Biochemist: The target is a DUF2442 domain-containing protein from Bacteroidota, possibly just one domain of it, and the binder is a nanobody. Both are numbered sequentially along the chain.

Target: MSRLTASNVWFSENRIFMELSDGRIIGCPTQWFPRLDKAPIEQKNKWELIAGGTGVHWEDLDEDLSVEGMLTFRK

Starting design: QVQLVESGGGSVQAGGSLRLSCAASGNILLIARFGWFRQAPGKEREGVAALKTLSLRTYYADSVKGRFTVSLDNAKNTVYLQMNSLKPEDTALYYCAAKLYGYSSDYNPFEGYDYWGQGTQVTVSA

Backbone model:
């Protein structure tokens, strides 16, 4: 059984979205991630998959998001 | 739930080396960052070193840069603190801590930790 991974990431309407390997799309407010929230769109779009797709990394922002973490965030 | 168990503390003369270990168990995939902290008698607890689990980026307190190294063995779910060139002022109870993924309004690498170990004593004699 494979871990869930991200296949795509995008930003819309003050939200970050991830398309997952099981077909789900999840979205979270960008304000949960201040460095992303404050970054211009061109920096937001400079993401890369890490850890086999289980994480998303922004080198210029020093920001790491976990697919597993996005599914379990507390309100 | 995450459990953290430190080991490797002890007594050493100044200039010596020690390696601390912190074994993590439980919901370890939810750990975003490990941290090492220390508290000397009569002083506030302070951050020493931190490591982000996905990017493996590390952070150090100025007082330990160049002497301490934090690292992660993913196969063993164990984080290490290699302490070289130890000084008497490094004497303290050392704690391992873990921060889970979640909401964050500040990216200070030494804040927001959710789980803590019991601590392991390091004593450095002159």
């Amino acid at each position: 059984m494979s871990r869930l991974t991200a296949s795509n990431v995008w930003f819309s309407e003050n939200r970050i979205f991830m398309e997952l390997s099981d077909g789900r799309i999840i979205g979270c407010p960008t304000q949960w991630f201040p460095r992303l929230d404050k970054a211009p769109i061109e920096q937001k779009n400079k993401w890369e998959l890490i850890a086999g797709g289980t994480g998303v990394h922004w080198e210029d922002l020093d920001e790491d998001l976990s697919v597993e973490g996005m599914l379990t965030f507390r309100k | 739930q995450v459990q953290l168990v430190e080991s490797g503390g002890g007594s050493v003369q100044a200039g010596g080396s020690l390696r601390l270990s912190c074994a993590a168990s439980g919901n370890i995939l939810l750990i975003a960052r490990f941290g090492w902290f220390r508290q000397a008698p009569g002083k506030e607890r302070e951050g020493v070193a931190a490591l982000k689990t996905l990017s493996l980026r590390t952070y150090y307190a100025d007082s330990v840069k160049g002497r301490f190294t934090v690292s992660l063995d993913n196969a063993k779910n164990t984080v290490y603190l290699q302490m070289n060139s130890l000084k008497p002022e490094d004497t303290a109870l050392y704690y391992c801590a873990a921060k889970l993924y979640g909401y964050s309004s500040d990216y200070n690498p030494f804040e927001g930790y959710d789980y803590w170990g019991q601590g392991t004593q390091v004593t450095v004699s002159a």

How does the nanobody sit?

Structural biologist: Every structure and outcome here is a computed prediction, with no assay behind it. The binder's CDR2 meets an acidic patch: Lys52 forms salt bridges with target Asp62 and Asp64, and Arg57 with target Glu59 and Asp62. Binder Ser55 hydrogen-bonds to target Asp64, and binder Tyr59 to target Asp62, while binder Leu54 lies against the target's Ile50, Gly55, Asp64 and Ser66. In CDR3, Tyr101 rests on target Ser66 and Gly69, Tyr103 on target Trp32, and Tyr107 on target Arg35.

Biochemist: With the best design so far as the parent sequence for each step, how would p.Leu29Arg + p.Gly102Ser change engagement with the target?

Structural biologist: It strengthens predicted engagement, and this becomes the parent sequence. In CDR1, Leu29 only grazes target Arg3 and Ser66, whereas arginine forms a salt bridge with target Glu68 and lies against target Arg3 despite their like charges. Position 102 brushes target Phe73 either way. The arginine may suit this charged patch better, though the two changes come together.

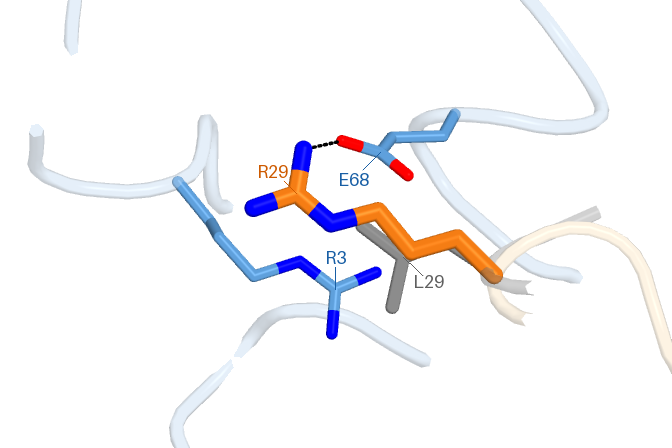
Close-up of p.Leu29Arg with target Arg3 and Glu68, showing the old side chain in gray, the new one in orange and target residues in blue. Throughout, dashed lines are the polar contacts of just the one model drawn; the text counts only contacts that most of the models share.

Biochemist: Is the p.Lys52Tyr + p.Tyr59Asn variant a stronger or weaker binder than the parent sequence?

Structural biologist: Much weaker, by prediction, with no reliable placement on the target. Tyrosine cannot reproduce the lysine's salt bridges to target Asp62 and Asp64, and asparagine may be too short for Tyr59's hydrogen bond to target Asp62. I suspect the lost charge.

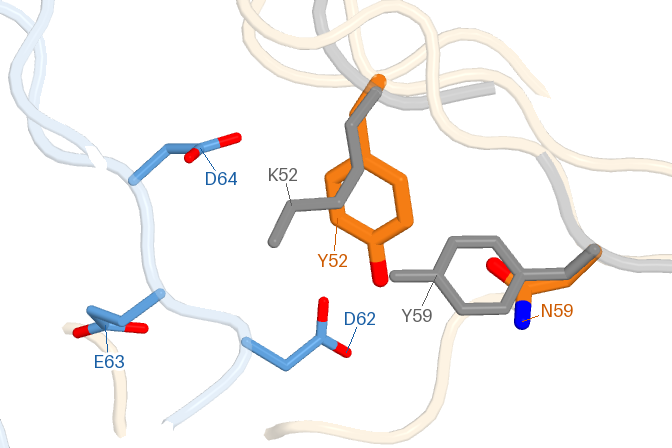
Close-up of p.Lys52Tyr + p.Tyr59Asn with target Asp62, Glu63 and Asp64.

Biochemist: Could p.Leu30Met + p.Leu54Gln weaken the interaction?

Structural biologist: Yes, it is predicted to weaken it severely, leaving the binding mode uncertain. Binder Leu30 only skims target Gly69 and Thr72, but Leu54 nestles against target Ile50 and its neighbours. A polar amide probably suits that hydrophobic contact poorly.

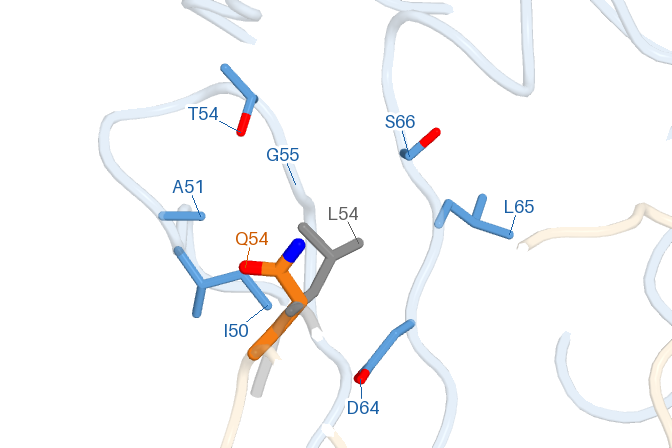
Close-up of p.Leu54Gln with target Ile50, Gly55, Asp64 and Ser66.

Biochemist: What's the likely effect of p.Arg29Asp + p.Asp106Gly?

Structural biologist: A loss in predicted binding. Asp29 keeps no lasting contact, giving up the salt bridge to target Glu68, which may now repel it. Binder position 106 stays peripheral, brushing target Pro34 instead of Arg35.

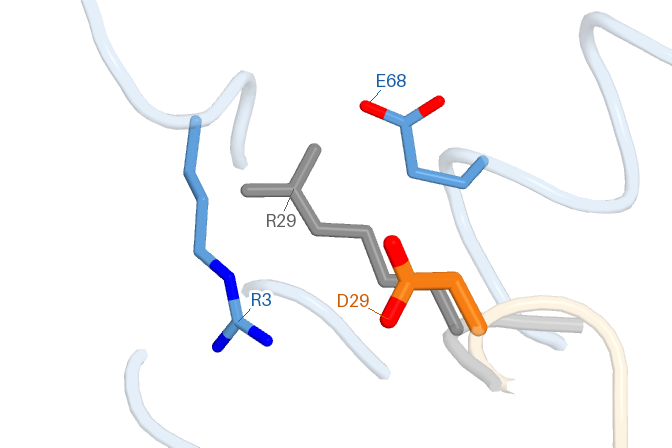
Close-up of p.Arg29Asp with target Arg3 and Glu68.

Biochemist: How would p.Leu30Met + p.Leu54Phe + p.Tyr59Ala + p.Tyr103Phe affect engagement?

Structural biologist: It weakens modelled engagement greatly, and no dependable pose emerges. Ala59 cannot hydrogen-bond to target Asp62, and Phe54 may be too bulky for the leucine's place by target Ile50. Phe103 retains the ring that, in the parent sequence, meets target Trp32, Phe73, Arg74 and Lys75. No single change can be blamed.

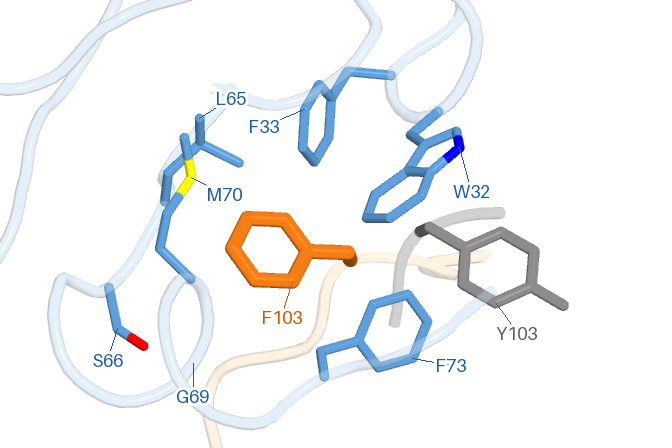
Close-up of p.Tyr103Phe with target Trp32, Phe33 and Phe73.

Biochemist: Is p.Lys52Phe + p.Leu54Gln stronger or weaker than the parent sequence?

Structural biologist: Far weaker in the prediction, without a trustworthy pose. It puts a hydrophobic ring where lysine pairs with the target's aspartates, and a polar group where leucine covers target Ile50. Both look like chemical mismatches.

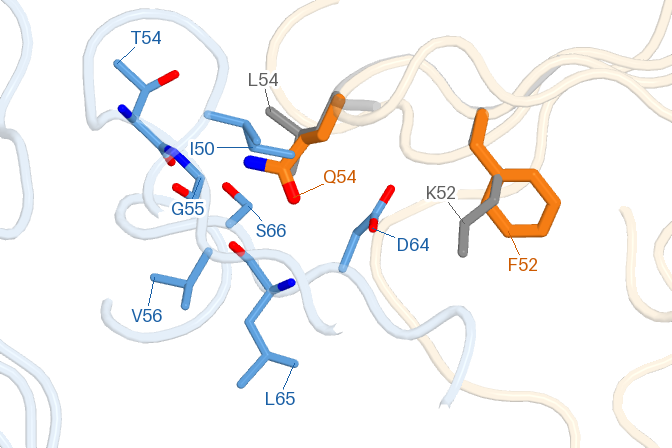
Close-up of p.Lys52Phe + p.Leu54Gln, laid onto the parent sequence's pose, with target Ile50, Gly55, Asp64 and Ser66.

Biochemist: Could p.Ser102Arg + p.Tyr107Phe weaken the interaction?

Structural biologist: Unlikely; predicted binding stays similar, so the parent sequence stands. Arg102 leans on target Phe73, which serine only brushes, without evident benefit. Phe107 rests on target Arg35 as tyrosine does, suggesting that the hydroxyl is dispensable.

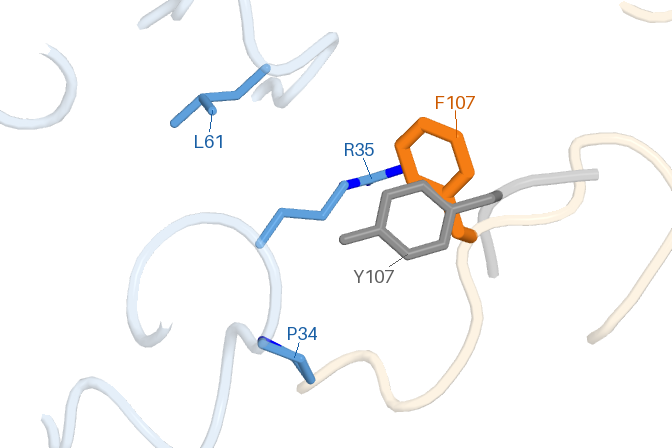
Close-up of p.Tyr107Phe with target Pro34, Arg35 and Leu61.

Biochemist: What should we expect from p.Arg29Gln + p.Lys52Met?

Structural biologist: A large predicted loss, with no convincing placement. Gln29 cannot form the salt bridge to target Glu68. Methionine approximates lysine's shape but lacks the charged group that binds target Asp62 and Asp64, so shape alone may not suffice at binder position 52.

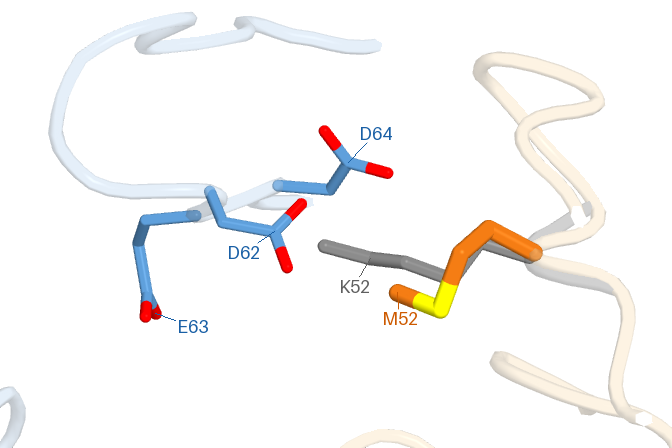
Close-up of p.Lys52Met with target Asp62, Glu63 and Asp64.

Biochemist: How would p.Leu54Trp + p.Ser55Gly alter engagement?

Structural biologist: Predicted engagement falls sharply, and the pose is unresolved. Tryptophan may crowd the leucine's site beside target Ile50. Binder Ser55 hydrogen-bonds to target Asp64 through both backbone and side chain, and glycine removes the hydroxyl and may loosen the loop.

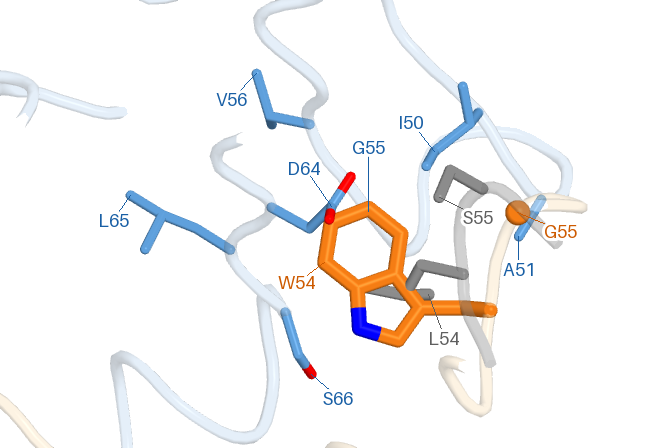
Close-up of p.Leu54Trp + p.Ser55Gly with target Ile50, Gly55 and Asp64.

Biochemist: Is the p.Lys52Ala + p.Tyr103Trp variant stronger or weaker?

Structural biologist: Much weaker, as modelled, with no reliable binding mode. Alanine offers the target's aspartates no partner, while Trp103 puts a larger ring where tyrosine meets target Trp32 and Phe73. Losing the lysine is the thread shared with earlier steps.

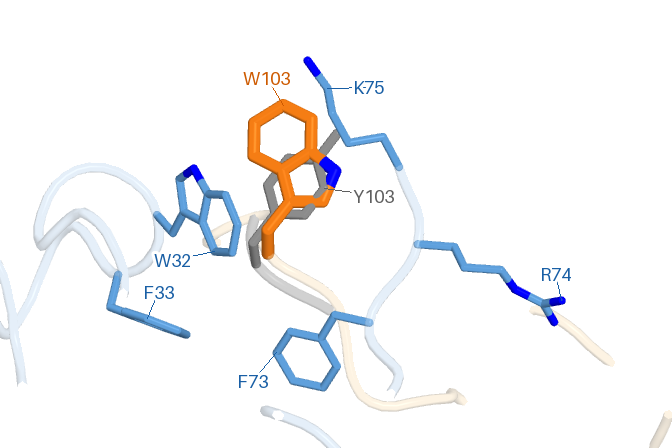
Close-up of p.Tyr103Trp with target Trp32, Phe73, Arg74 and Lys75.

Biochemist: Could p.Arg29Ser + p.Tyr101His + p.Ser105Leu + p.Asp106Ser weaken the interaction?

Structural biologist: Unlikely; it is predicted to stay similar, and is not carried forward. Ser29 replaces the salt bridge to target Glu68 with a hydrogen bond, His101 keeps the contact with target Ser66, and Ser106 makes no lasting contact. Leu105 settles on target Pro34, which serine only grazes. Binder Leu30 also gains target Glu68, and binder Tyr107 gains target Pro34 and a hydrogen bond to the target's Arg35 backbone. Gains and losses may cancel.

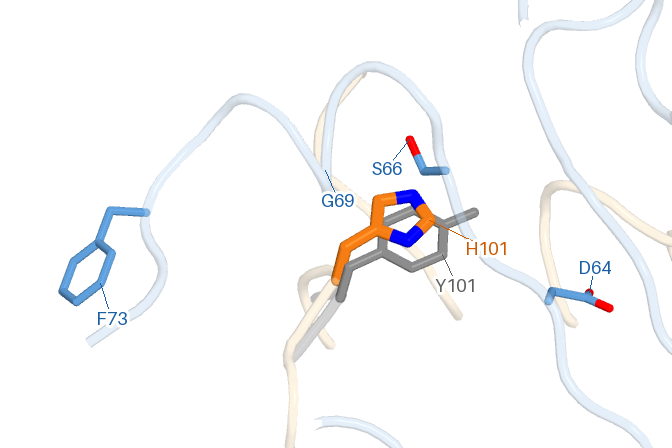
Close-up of p.Tyr101His with target Asp64, Ser66, Gly69 and Phe73.

Biochemist: What's the likely effect of p.Leu54Tyr + p.Arg57Gln?

Structural biologist: Likely a large loss in computed binding, with the placement uncertain. Tyr54 brings a bulky ring to the leucine's site by target Ile50, and neutral Gln57 cannot keep the arginine's salt bridge to target Asp62. Either could be responsible.

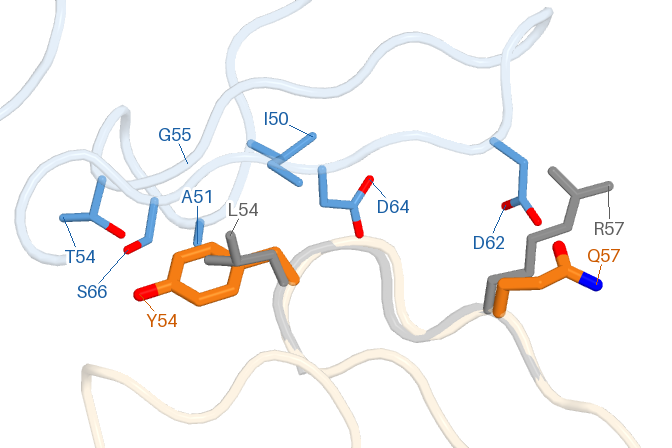
Close-up of p.Leu54Tyr + p.Arg57Gln with target Ile50, Asp62 and Asp64.

Biochemist: How would p.Lys52Glu + p.Leu54Val + p.Arg57Glu + p.Ser102Leu change engagement?

Structural biologist: It weakens predicted engagement drastically, leaving no credible pose. The glutamates probably repel the acidic patch around target Asp62 that the lysine and arginine complement. Val54 may fall short of target Ile50, while binder position 102 has only a glancing contact with target Phe73 to lose.

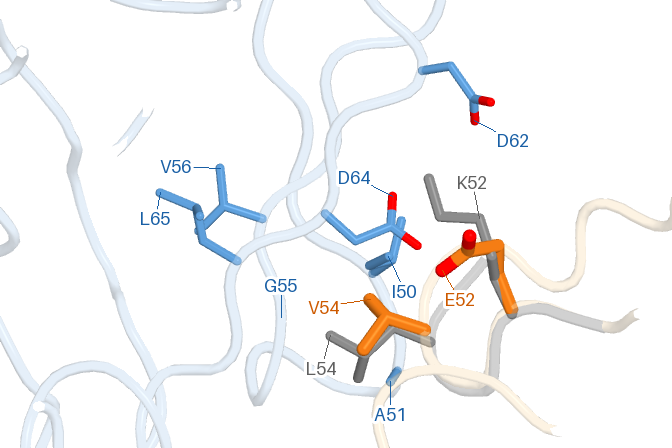
Close-up of p.Lys52Glu + p.Leu54Val, laid onto the parent sequence's pose, with target Ile50, Asp62 and Asp64.

Biochemist: Is p.Leu54Phe + p.Tyr59Leu + p.Tyr103Phe + p.Ser105Thr stronger or weaker than the parent sequence?

Structural biologist: Far weaker by prediction, and it cannot be placed with confidence. Phe103 and Thr105 are conservative changes near target Trp32 and Pro34, and Leu59 cannot hydrogen-bond to target Asp62. The recurring suspect is replacing Leu54, whose size and shape seem to suit the surface by target Ile50.

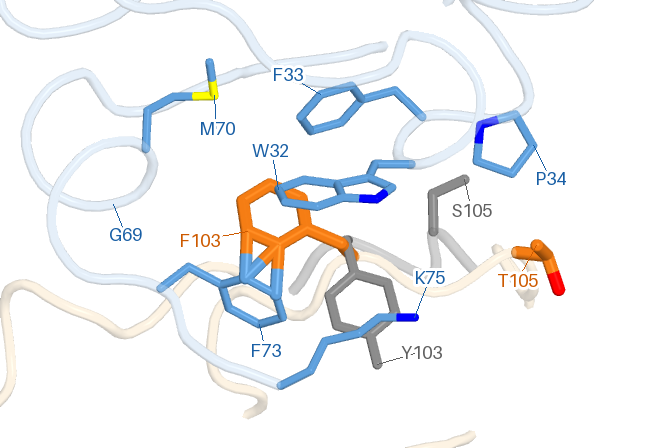
Close-up of p.Tyr103Phe + p.Ser105Thr with target Trp32, Pro34 and Phe73.

Biochemist: Could p.Lys52Tyr + p.Leu54Gln + p.Arg57His + p.Tyr107Lys weaken the interaction?

Structural biologist: Yes, the predicted loss is large, with no settled pose. Tyr52 and the mostly neutral His57 remove the charges facing target Asp62, and Gln54 replaces the hydrophobic contact with target Ile50. Lys107 takes the ring off target Arg35, but the CDR2 changes could account for the loss without it.

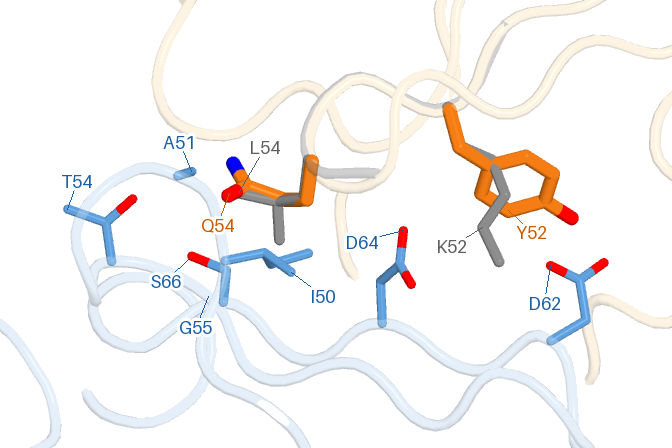
Close-up of p.Lys52Tyr + p.Leu54Gln, laid onto the parent sequence's pose, with target Ile50, Asp62 and Asp64.

Biochemist: What's the likely effect of p.Arg29Asn + p.Tyr59Ile?

Structural biologist: Likely no real change in predicted binding, so the parent sequence stays. Asn29 still touches target Arg3 but loses the salt bridge to target Glu68. Ile59 drops the hydrogen bond to target Asp62, and binder Ser55 loses its backbone bond to target Asp64. Perhaps in compensation, binder Leu30 reaches target Glu68, and binder Tyr107 gains target Pro34 and a hydrogen bond to target Glu63. Neither Arg29 nor Tyr59 seems essential, which points toward positions 52 and 54 in the earlier steps that also change them.

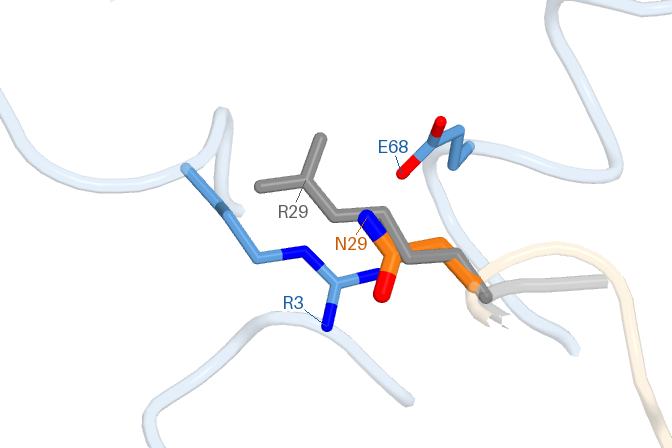
Close-up of p.Arg29Asn with target Arg3 and Glu68.

Biochemist: How would p.Tyr101Phe + p.Ser104Phe affect engagement?

Structural biologist: It strengthens modelled engagement, giving a new parent sequence. Phe101 sits on target Ser66 as tyrosine does. Ser104 only brushes target Trp32, whereas Phe104 lies against target Gln31 and Trp32, with a backbone-to-backbone hydrogen bond to the latter. Binder Tyr107 also gains a hydrogen bond to the target's Arg35 backbone. Covering the tryptophan with an aromatic ring plausibly helps, though neither change is isolated.

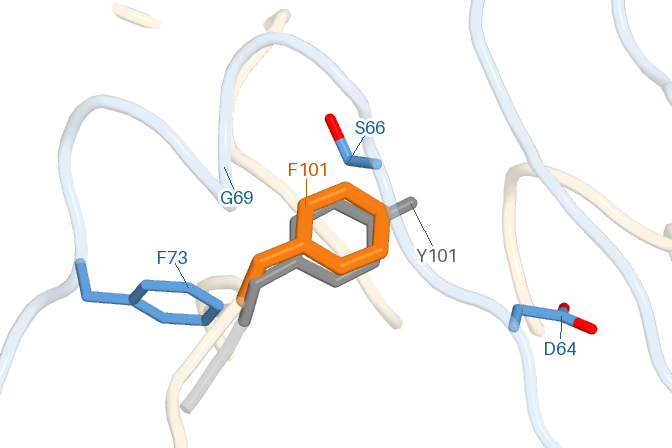
Close-up of p.Tyr101Phe with target Asp64, Ser66, Gly69 and Phe73.

Biochemist: Is the p.Tyr103Thr + p.Asp106Pro + p.Tyr107Arg + p.Asn108Ser variant stronger or weaker?

Structural biologist: Stronger, by prediction, and it becomes the parent sequence. Thr103 gives up the tyrosine's packing on target Trp32 and Phe73, only grazing target Phe73 and Arg74. Arg107 keeps the packing and a backbone hydrogen bond with target Arg35 but loses target Pro34 and Glu63. Pro106 and Ser108 brush target Arg35, where their predecessors have no lasting contact.

Elsewhere, binder Phe101 gains target Asp64 and Leu65, and binder Ser102 gains target Gly69, while binder Lys52 loses its packing and salt bridge with target Asp64, and binder Leu54 loses target Gly55. These contacts don't clearly explain the gain; proline may help by stiffening CDR3.

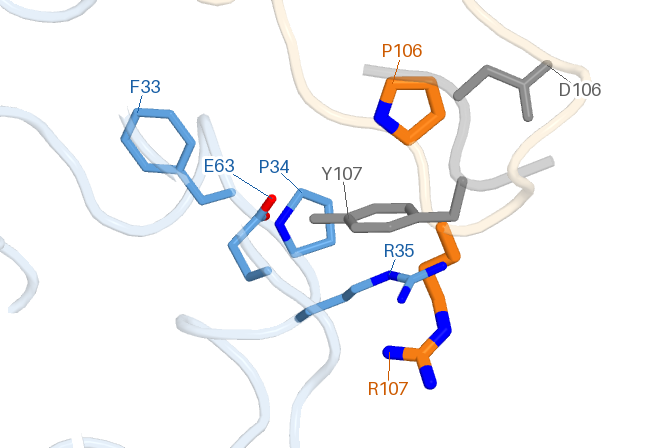
Close-up of p.Asp106Pro + p.Tyr107Arg with target Phe33, Pro34, Arg35 and Glu63.

Biochemist: Which design is best overall?

Structural biologist: That one, carrying p.Leu29Arg + p.Tyr101Phe + p.Gly102Ser + p.Tyr103Thr + p.Ser104Phe + p.Asp106Pro + p.Tyr107Arg + p.Asn108Ser. It is predicted to bind far better than the starting design, with a confidently modelled interface.

Final design: QVQLVESGGGSVQAGGSLRLSCAASGNIRLIARFGWFRQAPGKEREGVAALKTLSLRTYYADSVKGRFTVSLDNAKNTVYLQMNSLKPEDTALYYCAAKLFSTFSPRSPFEGYDYWGQGTQVTVSA

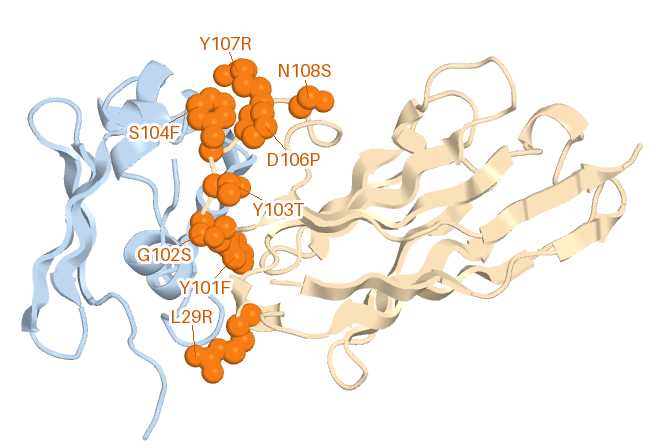
The whole final complex, with the target in pale blue, the binder in pale orange and side chains that differ from the start as orange spheres.

Biochemist: So what does this target want from a binder?

Structural biologist: The predictions favor keeping the core of CDR2: positive Lys52 and Arg57 facing target Asp62, a medium-sized aliphatic Leu54 on target Ile50, and Ser55 hydrogen-bonding to target Asp64. Every variant replacing Lys52 or Leu54 fares far worse, although neither is ever changed alone, and the evidence for Ser55 and Arg57 is thinner. Binder position 59 appears more forgiving.

CDR3 has room to vary. The favored loop lays Phe101 over target Asp64, Leu65 and Ser66, and Phe104 over target Trp32 and Pro34. Its Ser102, Ser105 and Arg107 make backbone hydrogen bonds to target Arg74, Trp32 and Arg35 respectively, and positions 103 and 107 need not be aromatic. In CDR1, the predictions favor arginine at 29 beside target Glu68, with serine or asparagine tolerated alongside other changes. They argue against an acid there, against neutralizing or reversing the CDR2 charges, and against polar, aromatic or smaller replacements for Leu54.